How does a small antibody domain hold a surface that is oily in the middle and polar at its rim? The target is a bacterial heavy metal-binding domain-containing protein. Its binding site combines a greasy helix face, an exposed strand whose backbone can still form hydrogen bonds, and a flexible N-terminal stretch with polar and charged groups. A binder has to cover the oily part without burying unpaired charge, and satisfy the polar groups around it.

The binder is a nanobody, a single antibody domain that makes contact mainly through three loops, CDR1, CDR2 and CDR3. Structures and outcomes here are all computed, not measured: each verdict on binding reflects how a structure prediction model rated the modelled interface. Residues are numbered sequentially along each chain as shown.

Target sequence: MTSNSLLDREIIGALGNVTGISATAASTDKGFRKAEQEALADIMRQGIQMGANAIVDLKMTTGSYEQQGSQWMVSKVVYYGTAVKV

Starting nanobody sequence: QVQLVESGGGLVQAGGSLRLSCAASGRTSSLQVMGWFRQAPGKEREIVGAINLRTGSTYYADSVRGRVTISRDYAQNTVYLQMNSLKPEDTAVYYCAAQPLLIPSLLDQEAIYNYWGQGTQVTVSS

Backbone model:
């Protein structure tokens, strides 16, 4: 069983897509964990600002890139999902 | 703007039962979920279970499934954790936590909970 067992059985309204993105562009495991927490906090803030009381279909992705003129690889963390009222 | 206070901790013999309470005060009407977490000595804090405050639906971690029950008293703004068949490995500080935003896929993640109580010690003697 997944963690979805607590979702209200009726969604009253879908408010739209919501995203959260880390401020940290991480290059280490410790930095990545920080970025993950930042992105989670950001999507929660965005959902609340939209008037949501739940976020469903939550997914996480990352974008990695090399800084121009450098071999340094960095990653941002992005959470995305659907902001809803339940 | 929400305060949570745990109570009911103490010493209990293995096989015994204990009921923890979490009293919520302040702007509690916006809360969507409350969870119970525990932290044993030398271990990371882990979910015990959570309750959807609108529907009463509950989630329990596998390590405690069948031995714990979470319930709510709407009149007293209080959530309970009933623990039965206690084992020495249940010894931990137990925390209640709350959040005004339900994220069903992350209920076991302490990072989603904005409000935390101070914790109450549960000690299970062998």
């Amino acid at each position: 069983m997944t963690s979805n067992s607590l979702l209200d059985r009726e969604i009253i309204g879908a408010l739209g897509n919501v995203t959260g993105i880390s401020a940290t562009a991480a290059s280490t495991d410790k930095g990545f964990r920080k970025a993950e927490q930042e992105a989670l906090a950001d999507i929660m803030r965005q959902g609340i600002q939209m008037g949501a009381n739940a976020i469903v279909d939550l997914k996480m992705t990352t974008g990695s890139y090399e800084q121009q003129g450098s071999q340094w690889m960095v990653s941002k963390v992005v959470y995305y999902g659907t902001a809803v009222k339940v | 703007q929400v305060q949570l206070v745990e109570s009911g901790g103490g010493l209990v013999q293995a096989g015994g039962s204990l009921r923890l309470s979490c009293a919520a005060s302040g702007r509690t009407s916006s809360l969507q979920v409350m969870g119970w977490f525990r932290q044993a000595p030398g271990k990371e804090r882990e979910i015990v279970g959570a309750i959807n405050l609108r529907t009463g639906s509950t989630y329990y971690a596998d390590s405690v499934r069948g031995r714990v029950t979470i319930s709510r008293d709407y009149a007293q703004n209080t959530v309970y954790l009933q623990m039965n068949s206690l084992k020495p490995e249940d010894t931990a500080v137990y925390y209640c936590a709350a959040q005004p935003l339900l994220i069903p896929s992350l209920l076991d993640q302490e990072a989603i909970y904005n409000y935390w109580g101070q914790g109450t010690q549960v000690t299970v003697s062998s």

In the starting model, binder Leu101 in CDR3 sits at the centre, against target Met44, Ile48, Ala52, Asn53, Ala54 and Ile55. Its neighbour Leu102 pairs backbone to backbone with target Asn53 and Ile55. This starting nanobody is the first "best design so far".

## P104Q

Q: Binder Pro104, in CDR3, rests against target Asn4 and Leu7. What happens if a longer, polar glutamine takes its place?

A: The replacement is predicted to be damaging, and the best design so far keeps Pro104. Gln104 gains a hydrogen bond to target Ser5 and still touches Leu7, but contact with Asn4 is gone. One likely reason is the loss of proline's rigid ring, which may leave the loop less well held.

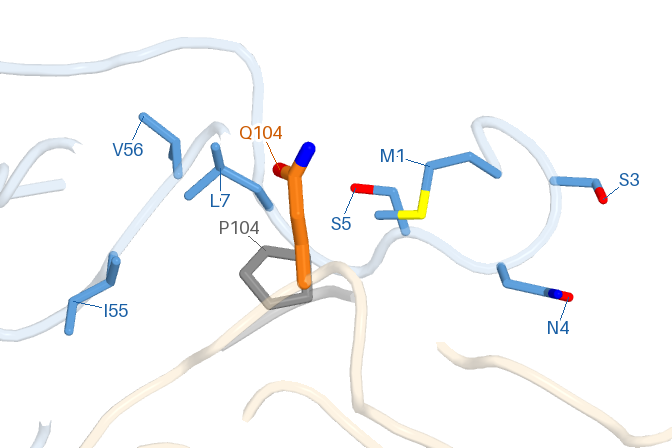
Close-up of P104Q, with the old side chain in gray, the new one in orange and target residues, including Asn4, Ser5 and Leu7, in blue. In every panel, a dashed line is a polar contact in that particular model; the text counts only contacts that most of the models share.

## P104H, S105L and I112M

Q: Three CDR3 replacements come together. Pro104 touches target Asn4 and Leu7, Ser105 only grazes Ser3 and Leu58, and Ile112 lies against Leu40 and Met44. How does the design fare with histidine, leucine and methionine there?

A: The modelled interface deteriorates badly, so none of the three is carried forward. The model settles on no reliable placement for the new side chains, which leaves no contacts to explain the result and no way to divide the blame.

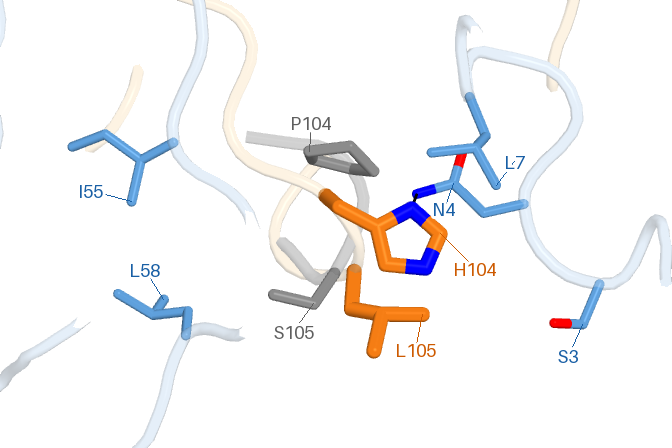
Close-up of P104H and S105L near target Asn4, Leu7 and Leu58.

## S105T and I112T

Q: Ser105 makes only marginal contact with target Ser3 and Leu58, while Ile112 covers Leu40 and Met44. Can threonine serve at both positions?

A: Together the replacements are predicted to be damaging, and both are dropped. Thr105 just brushes Leu58; Thr112 keeps Met44 but loses Leu40. Elsewhere, binder Gln109 gains a hydrogen bond to target Gln37, while Tyr59 loses its hold on Leu6. A plausible factor is that Thr112 brings a polar hydroxyl to an oily patch, though the pair was not separated.

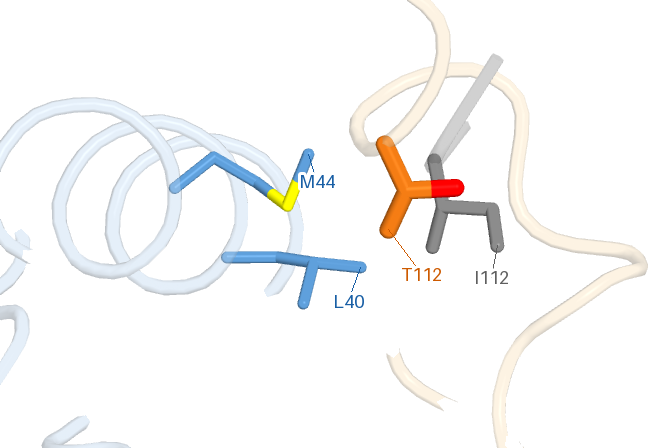
Close-up of I112T beside target Leu40 and Met44.

## Q99M, L101F and S105N

Q: This design alters the central Leu101, which touches target Met44, Ile48, Ala52, Asn53, Ala54 and Ile55. It also changes Gln99, which skims Met44, and Ser105, at the edge of Ser3 and Leu58. What do methionine at 99, phenylalanine at 101 and asparagine at 105 do?

A: The modelled interface deteriorates by a large margin, and the best design so far is unchanged. No dependable placement emerges, so the new contacts are unknown. Phe101 may be too bulky for a spot that leucine fills closely, but that is only an inference, and the other two replacements could share the blame.

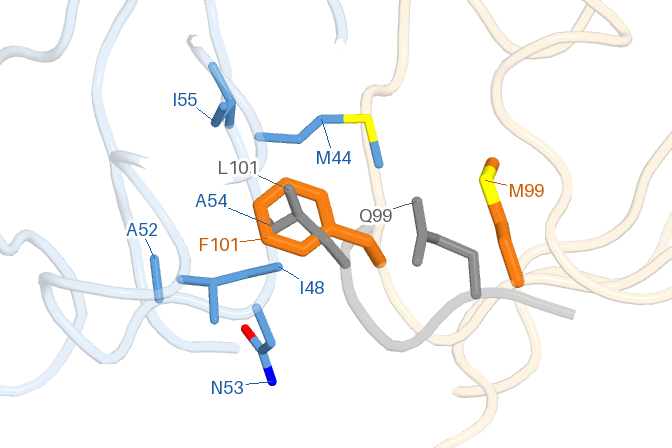
Close-up of L101F and Q99M around target Met44, Ile48 and Ala54.

## S57E and I112R

Q: Ser57, in CDR2, lightly touches target Ser5 and Leu6, and Ile112 covers Leu40 and Met44. What if both become charged, as glutamate and arginine?

A: The combination is predicted to be strongly damaging and is not kept. The model gives no trustworthy position for either side chain. Arg112 would place a charge beside the oily Leu40 and Met44, a likely poor match, although Glu57 may also contribute.

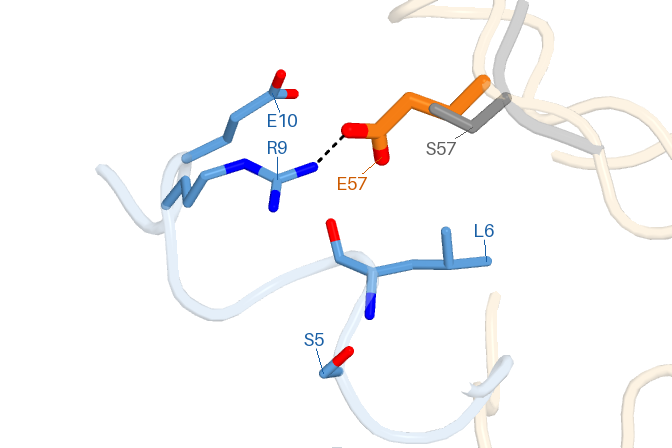
Close-up of S57E near target Ser5, Leu6 and Arg9.

## P100L

Q: Pro100, in CDR3, has only a glancing contact with target Asn53. Does the more flexible, oily leucine change anything?

A: Hardly: the replacement is predicted to be tolerated, with no clear gain, so Pro100 stays in the best design so far. Leu100 also just grazes Asn53. Binder Arg54 loses its contact with target Val86, without a visible penalty. A residue that touches so little probably has little influence here.

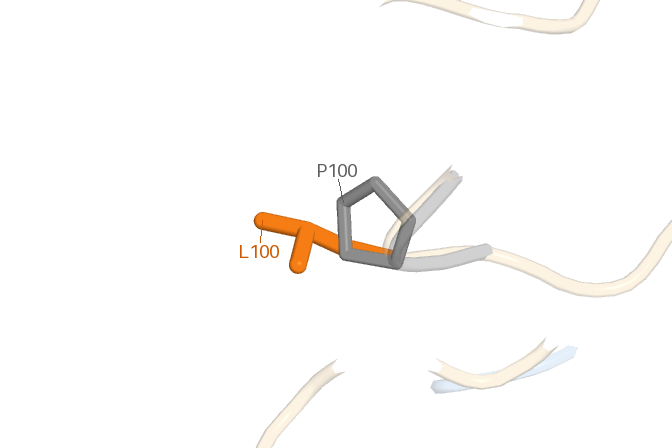
Close-up of P100L, where no target residue is close enough to be drawn.

## Q32E, R54N and P104A

Q: Here one residue changes in each loop. Gln32 in CDR1 leans on target Asn53, Arg54 in CDR2 touches Val86, and Pro104 in CDR3 meets Asn4 and Leu7. How does the design respond to glutamate, asparagine and alanine?

A: The modelled interface becomes much worse, and all three replacements are discarded. Their placement is too uncertain to yield contacts, so the model offers no explanation and singles out no culprit.

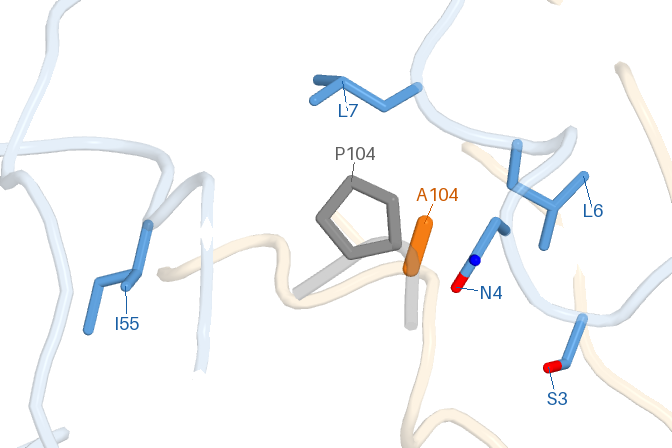
Close-up of P104A near target Asn4, Leu6 and Leu7.

## R54H, T55D and I103V

Q: Arg54 touches target Val86, its neighbour Thr55 just reaches Asp8, and Ile103 in CDR3 lies on Met44. What follows from histidine, aspartate and valine at these positions?

A: The set is predicted to be damaging, and the best design so far stands. Yet several contacts look sound: His54 stacks against Arg9 and hydrogen-bonds to it, and Val103 still covers Met44. Asp55 brushes Leu6 and Asp8, while Tyr59 loses Leu6. Setting a negative Asp55 near the target's negative Asp8 may be unfavourable, but the three effects cannot be separated.

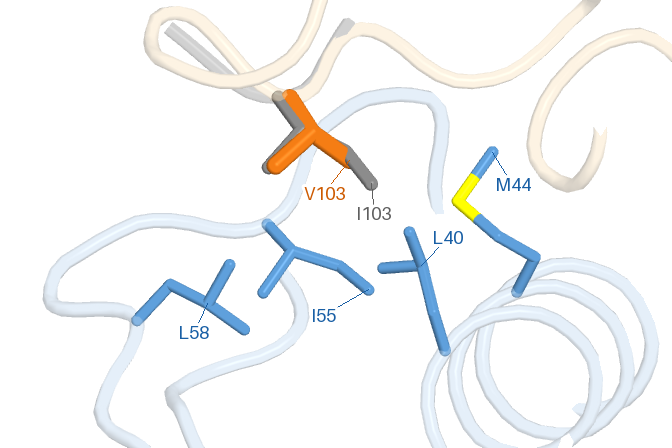
Close-up of I103V near target Met44, Ile55 and Leu58.

## N52D

Q: Asn52, in CDR2, uses its side chain to hydrogen-bond to the backbone of target Leu6. What if it becomes aspartate, similar in size but negatively charged?

A: This single replacement is predicted to be advantageous, and Asp52 is carried forward in a new best design so far. It gives up the Leu6 bond and forms a salt bridge with target Arg9. Gln32 now also bonds to Arg9, through both its backbone and its side chain. Arg54 loses Val86 and sits near the like-charged Arg9. Pairing opposite charges is the likely source of the gain.

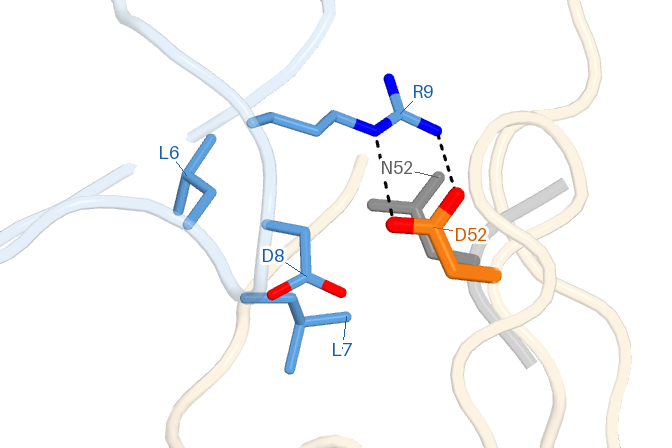
Close-up of N52D beside target Leu6, Asp8 and Arg9.

## P100L, Q109Y and I112A

Q: With Asp52 in place, three CDR3 residues change. Pro100 barely reaches target Ile48 and Asn53, Gln109 has no steady contact, and Ile112 covers Leu40 and Met44. What do leucine, tyrosine and alanine bring?

A: The modelled interface improves, and all three join the best design so far. Leu100 now rests on Ile48. Tyr109 hydrogen-bonds to Glu36 and lies along Glu36 and Leu40, while Ala112 only skims Leu40 and Met44. Nearby, Ala111 reaches Gln37, and Ile103 reaches Ile55 and Leu58. Tyrosine's mix of aromatic surface and polar hydroxyl plausibly suits this edge, but the gain belongs to the trio.

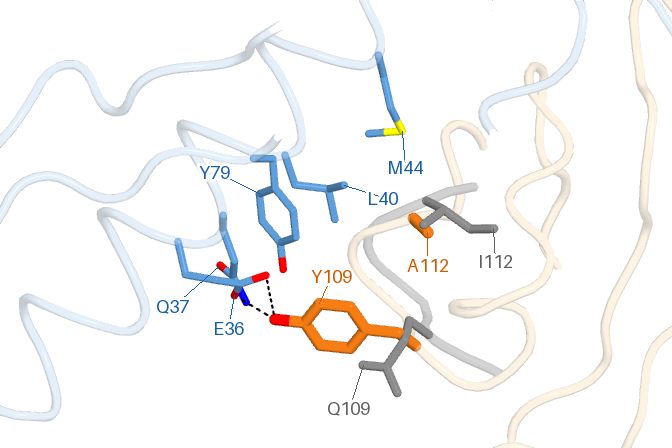
Close-up of Q109Y and I112A near target Glu36, Leu40 and Met44.

## Y59F

Q: Tyr59, in CDR2, lightly touches target Ser3, Asn4 and Leu6. Is its hydroxyl needed, or will phenylalanine do?

A: Phenylalanine is predicted to be tolerated, with the interface rated about the same, so Tyr59 is retained. Phe59 settles against Leu6. The aromatic ring seems to be enough here, and the hydroxyl appears to add little.

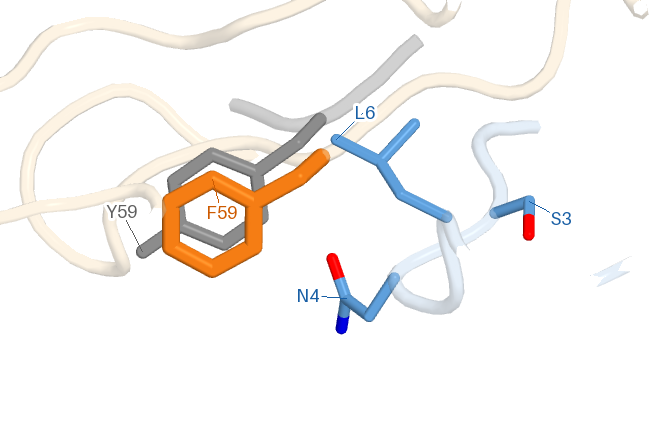
Close-up of Y59F near target Ser3, Asn4 and Leu6.

## Y59H

Q: The same Tyr59, with its light contacts to target Ser3, Asn4 and Leu6, can also become histidine. Does a smaller, more polar ring behave differently?

A: Not noticeably. The design is predicted to be on a par with the best design so far, which again keeps Tyr59. His59 makes only slight contact with Leu6. It is still a flat aromatic ring, which may be why the change costs so little.

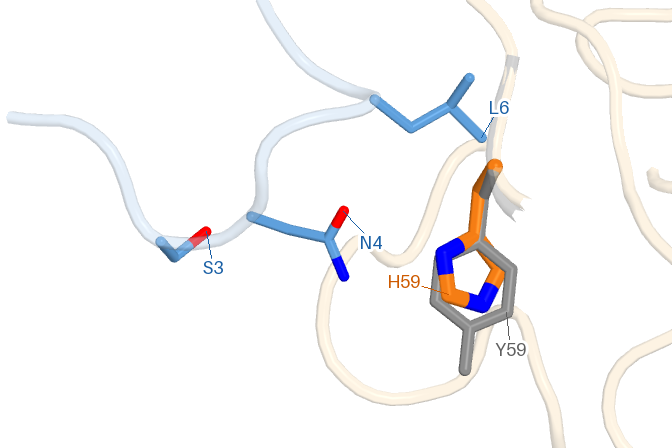
Close-up of Y59H near target Ser3, Asn4 and Leu6.

## Q32L, T58S and Y109I

Q: Gln32 hydrogen-bonds to target Arg9 and touches Asn53; Thr58 skirts the stretch from Thr2 to Leu6; Tyr109 bonds to Glu36 and covers Leu40. What if they become leucine, serine and isoleucine?

A: The modelled interface deteriorates, and the three replacements are rejected. Leu32 keeps Asn53 but loses both bonds to Arg9. Ser58 grazes only Ser5 and Leu6, and Ile109 finds no steady partner. Oily side chains at 32 and 109 cannot replace the lost side-chain hydrogen bonds, a probable but unisolated cause.

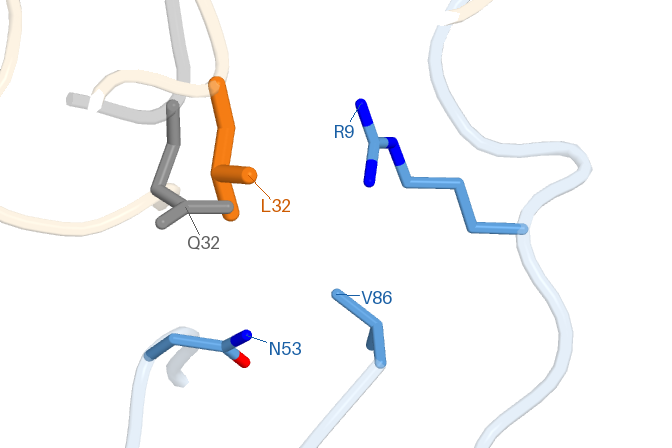
Close-up of Q32L near target Arg9, Asn53 and Val86.

## L100Y and L102I

Q: Leu100 lies on target Ile48. Leu102 touches Leu7, Arg9 and Ala54, and its backbone pairs with Asn53 and Ile55. How do tyrosine at 100 and isoleucine at 102 compare?

A: The pair is predicted to be advantageous, and both replacements enter the best design so far. The contacts, however, scarcely change: Tyr100 stays on Ile48, and Ile102 keeps all its partners, including the backbone pairing. Ile103 even loses Ile55. The listed contacts do not explain the gain.

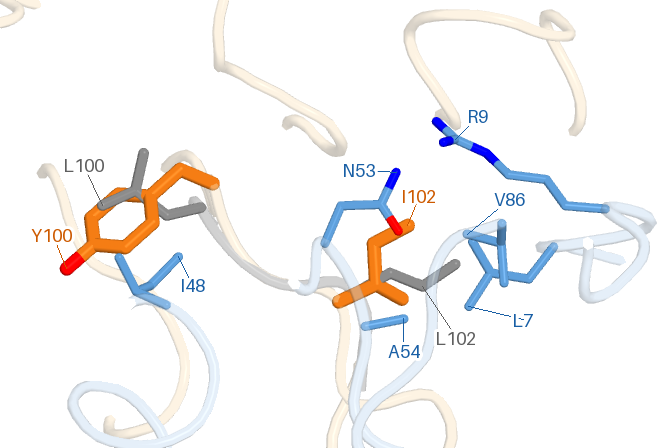
Close-up of L102I and L100Y near target Leu7, Arg9, Ile48 and Ala54.

## D52N, R54Y and P104T

Q: Asp52 holds target Arg9 in a salt bridge. Arg54 lies against Arg9 despite the like charge, and its side chain bonds to the backbone of Val86. Pro104 touches Leu7. What if these become asparagine, tyrosine and threonine?

A: The modelled interface deteriorates sharply, so all three are refused. Asn52 returns to the backbone of Leu6, Tyr54 stays on Arg9 without the Val86 bond, and Thr104 still meets Leu7. Gln32 loses its backbone bond to Arg9, and binder Arg65 loses one to Asn4. Loss of the charge pairing at 52 is a likely contributor, alongside two other changes.

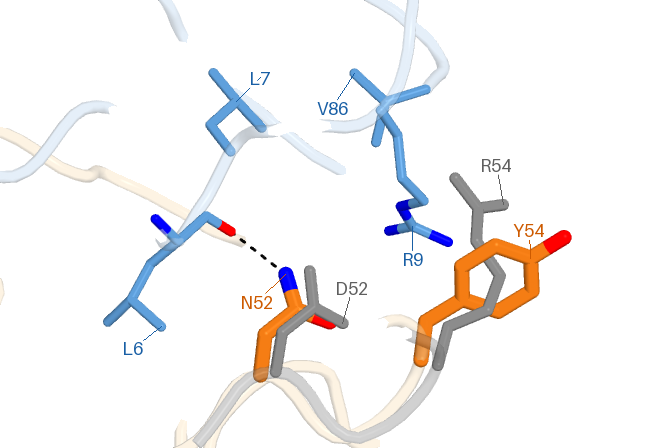
Close-up of D52N and R54Y near target Leu6, Arg9 and Val86.

## R54D, Y59T and L106W

Q: Arg54 contacts target Arg9 and bonds to the backbone of Val86, Tyr59 covers Asn4 and Leu6, and Leu106 in CDR3 sits on Leu40 and Leu58. What do aspartate, threonine and tryptophan do instead?

A: Together they are predicted to be severely damaging, and the best design so far is untouched. Asp54 remains on Arg9, and Trp106 even adds Tyr79 to its contacts. Thr59, though, merely brushes Met1, and Tyr109 loses its bond to Glu36. The small Thr59 probably leaves Asn4 and Leu6 poorly covered, but the contacts do not show which replacement costs most.

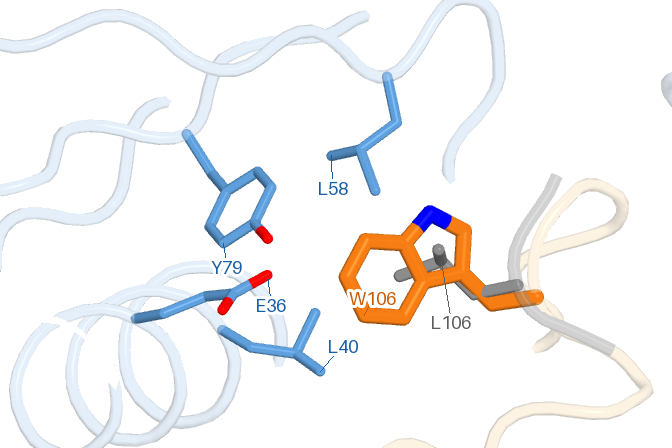
Close-up of L106W near target Leu40, Leu58 and Tyr79.

## R54Y and Y59D

Q: Arg54 again starts on target Arg9 with its bond to the backbone of Val86, and Tyr59 on Asn4 and Leu6. Can tyrosine and aspartate take over?

A: The pair is predicted to be damaging, and neither is adopted. Tyr54 stays on Arg9 but lacks the Val86 bond; Asp59 keeps Leu6 and loses Asn4. Arg65 also loses its bond to Asn4. A negative charge against oily Leu6 is a likely weakness, though Tyr54 may matter too.

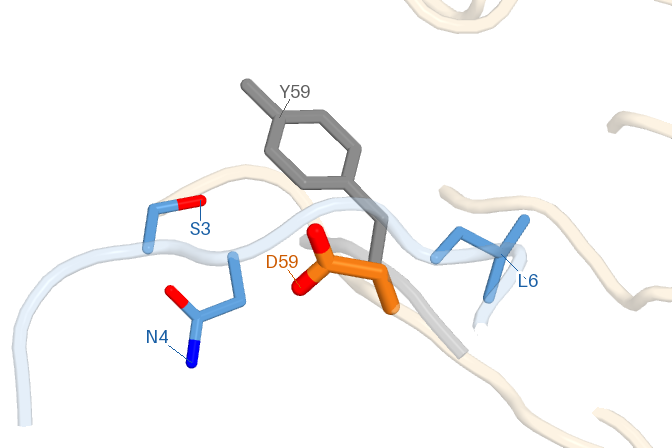
Close-up of Y59D near target Ser3, Asn4 and Leu6.

## The overall best

Q: Which design comes out ahead?

A: The one carrying N52D, P100Y, L102I, Q109Y and I112A relative to the start. Its interface is modelled with confidence and predicted to be far better than the starting one. Whether it really binds is unknown.

Final nanobody sequence: QVQLVESGGGLVQAGGSLRLSCAASGRTSSLQVMGWFRQAPGKEREIVGAIDLRTGSTYYADSVRGRVTISRDYAQNTVYLQMNSLKPEDTAVYYCAAQYLIIPSLLDYEAAYNYWGQGTQVTVSS

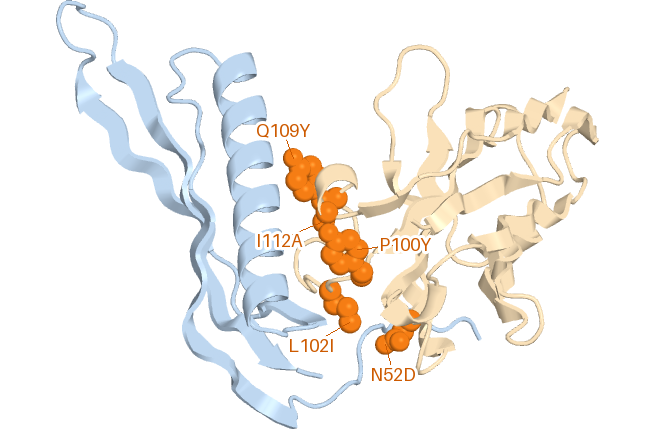
The whole final complex, with the target in pale blue, the binder in pale orange and the side chains that differ from the start as orange spheres.

## What this target wants from a binder

Q: What do the predictions favor?

A: They favor a negative charge at binder position 52, facing target Arg9. This is the best-supported lesson, because N52D helps on its own and its reversal appears in a much worse combination. Gln32 adds hydrogen bonds to Arg9, and both combinations that replace it fare worse.

In CDR3, the predictions favor oily side chains at 101, 102, 103 and 106, over target Met44, Ile48, Ala54 and Leu58, with the backbone at 102 pairing with the strand. Leucine at 101 looks preferable to phenylalanine, though that was tested only in company. Pro104 is worth keeping: glutamine is worse alone, and histidine, alanine and threonine all appear in failing sets. Tyrosine at 109 suits Glu36 and Leu40, and alanine at 112 works alongside it; threonine, arginine and methionine at 112 occur only in losing combinations. Position 100 is forgiving, and tyrosine there belongs to a favorable pair.

In CDR2, position 59 wants an aromatic ring: phenylalanine and histidine are tolerated, while threonine and aspartate appear in worse designs. Arg54 is best left alone for now, since every set that changes it is worse, although it was never tested by itself. Above all, avoid placing charge on the oily patch or giving up the partner of Arg9.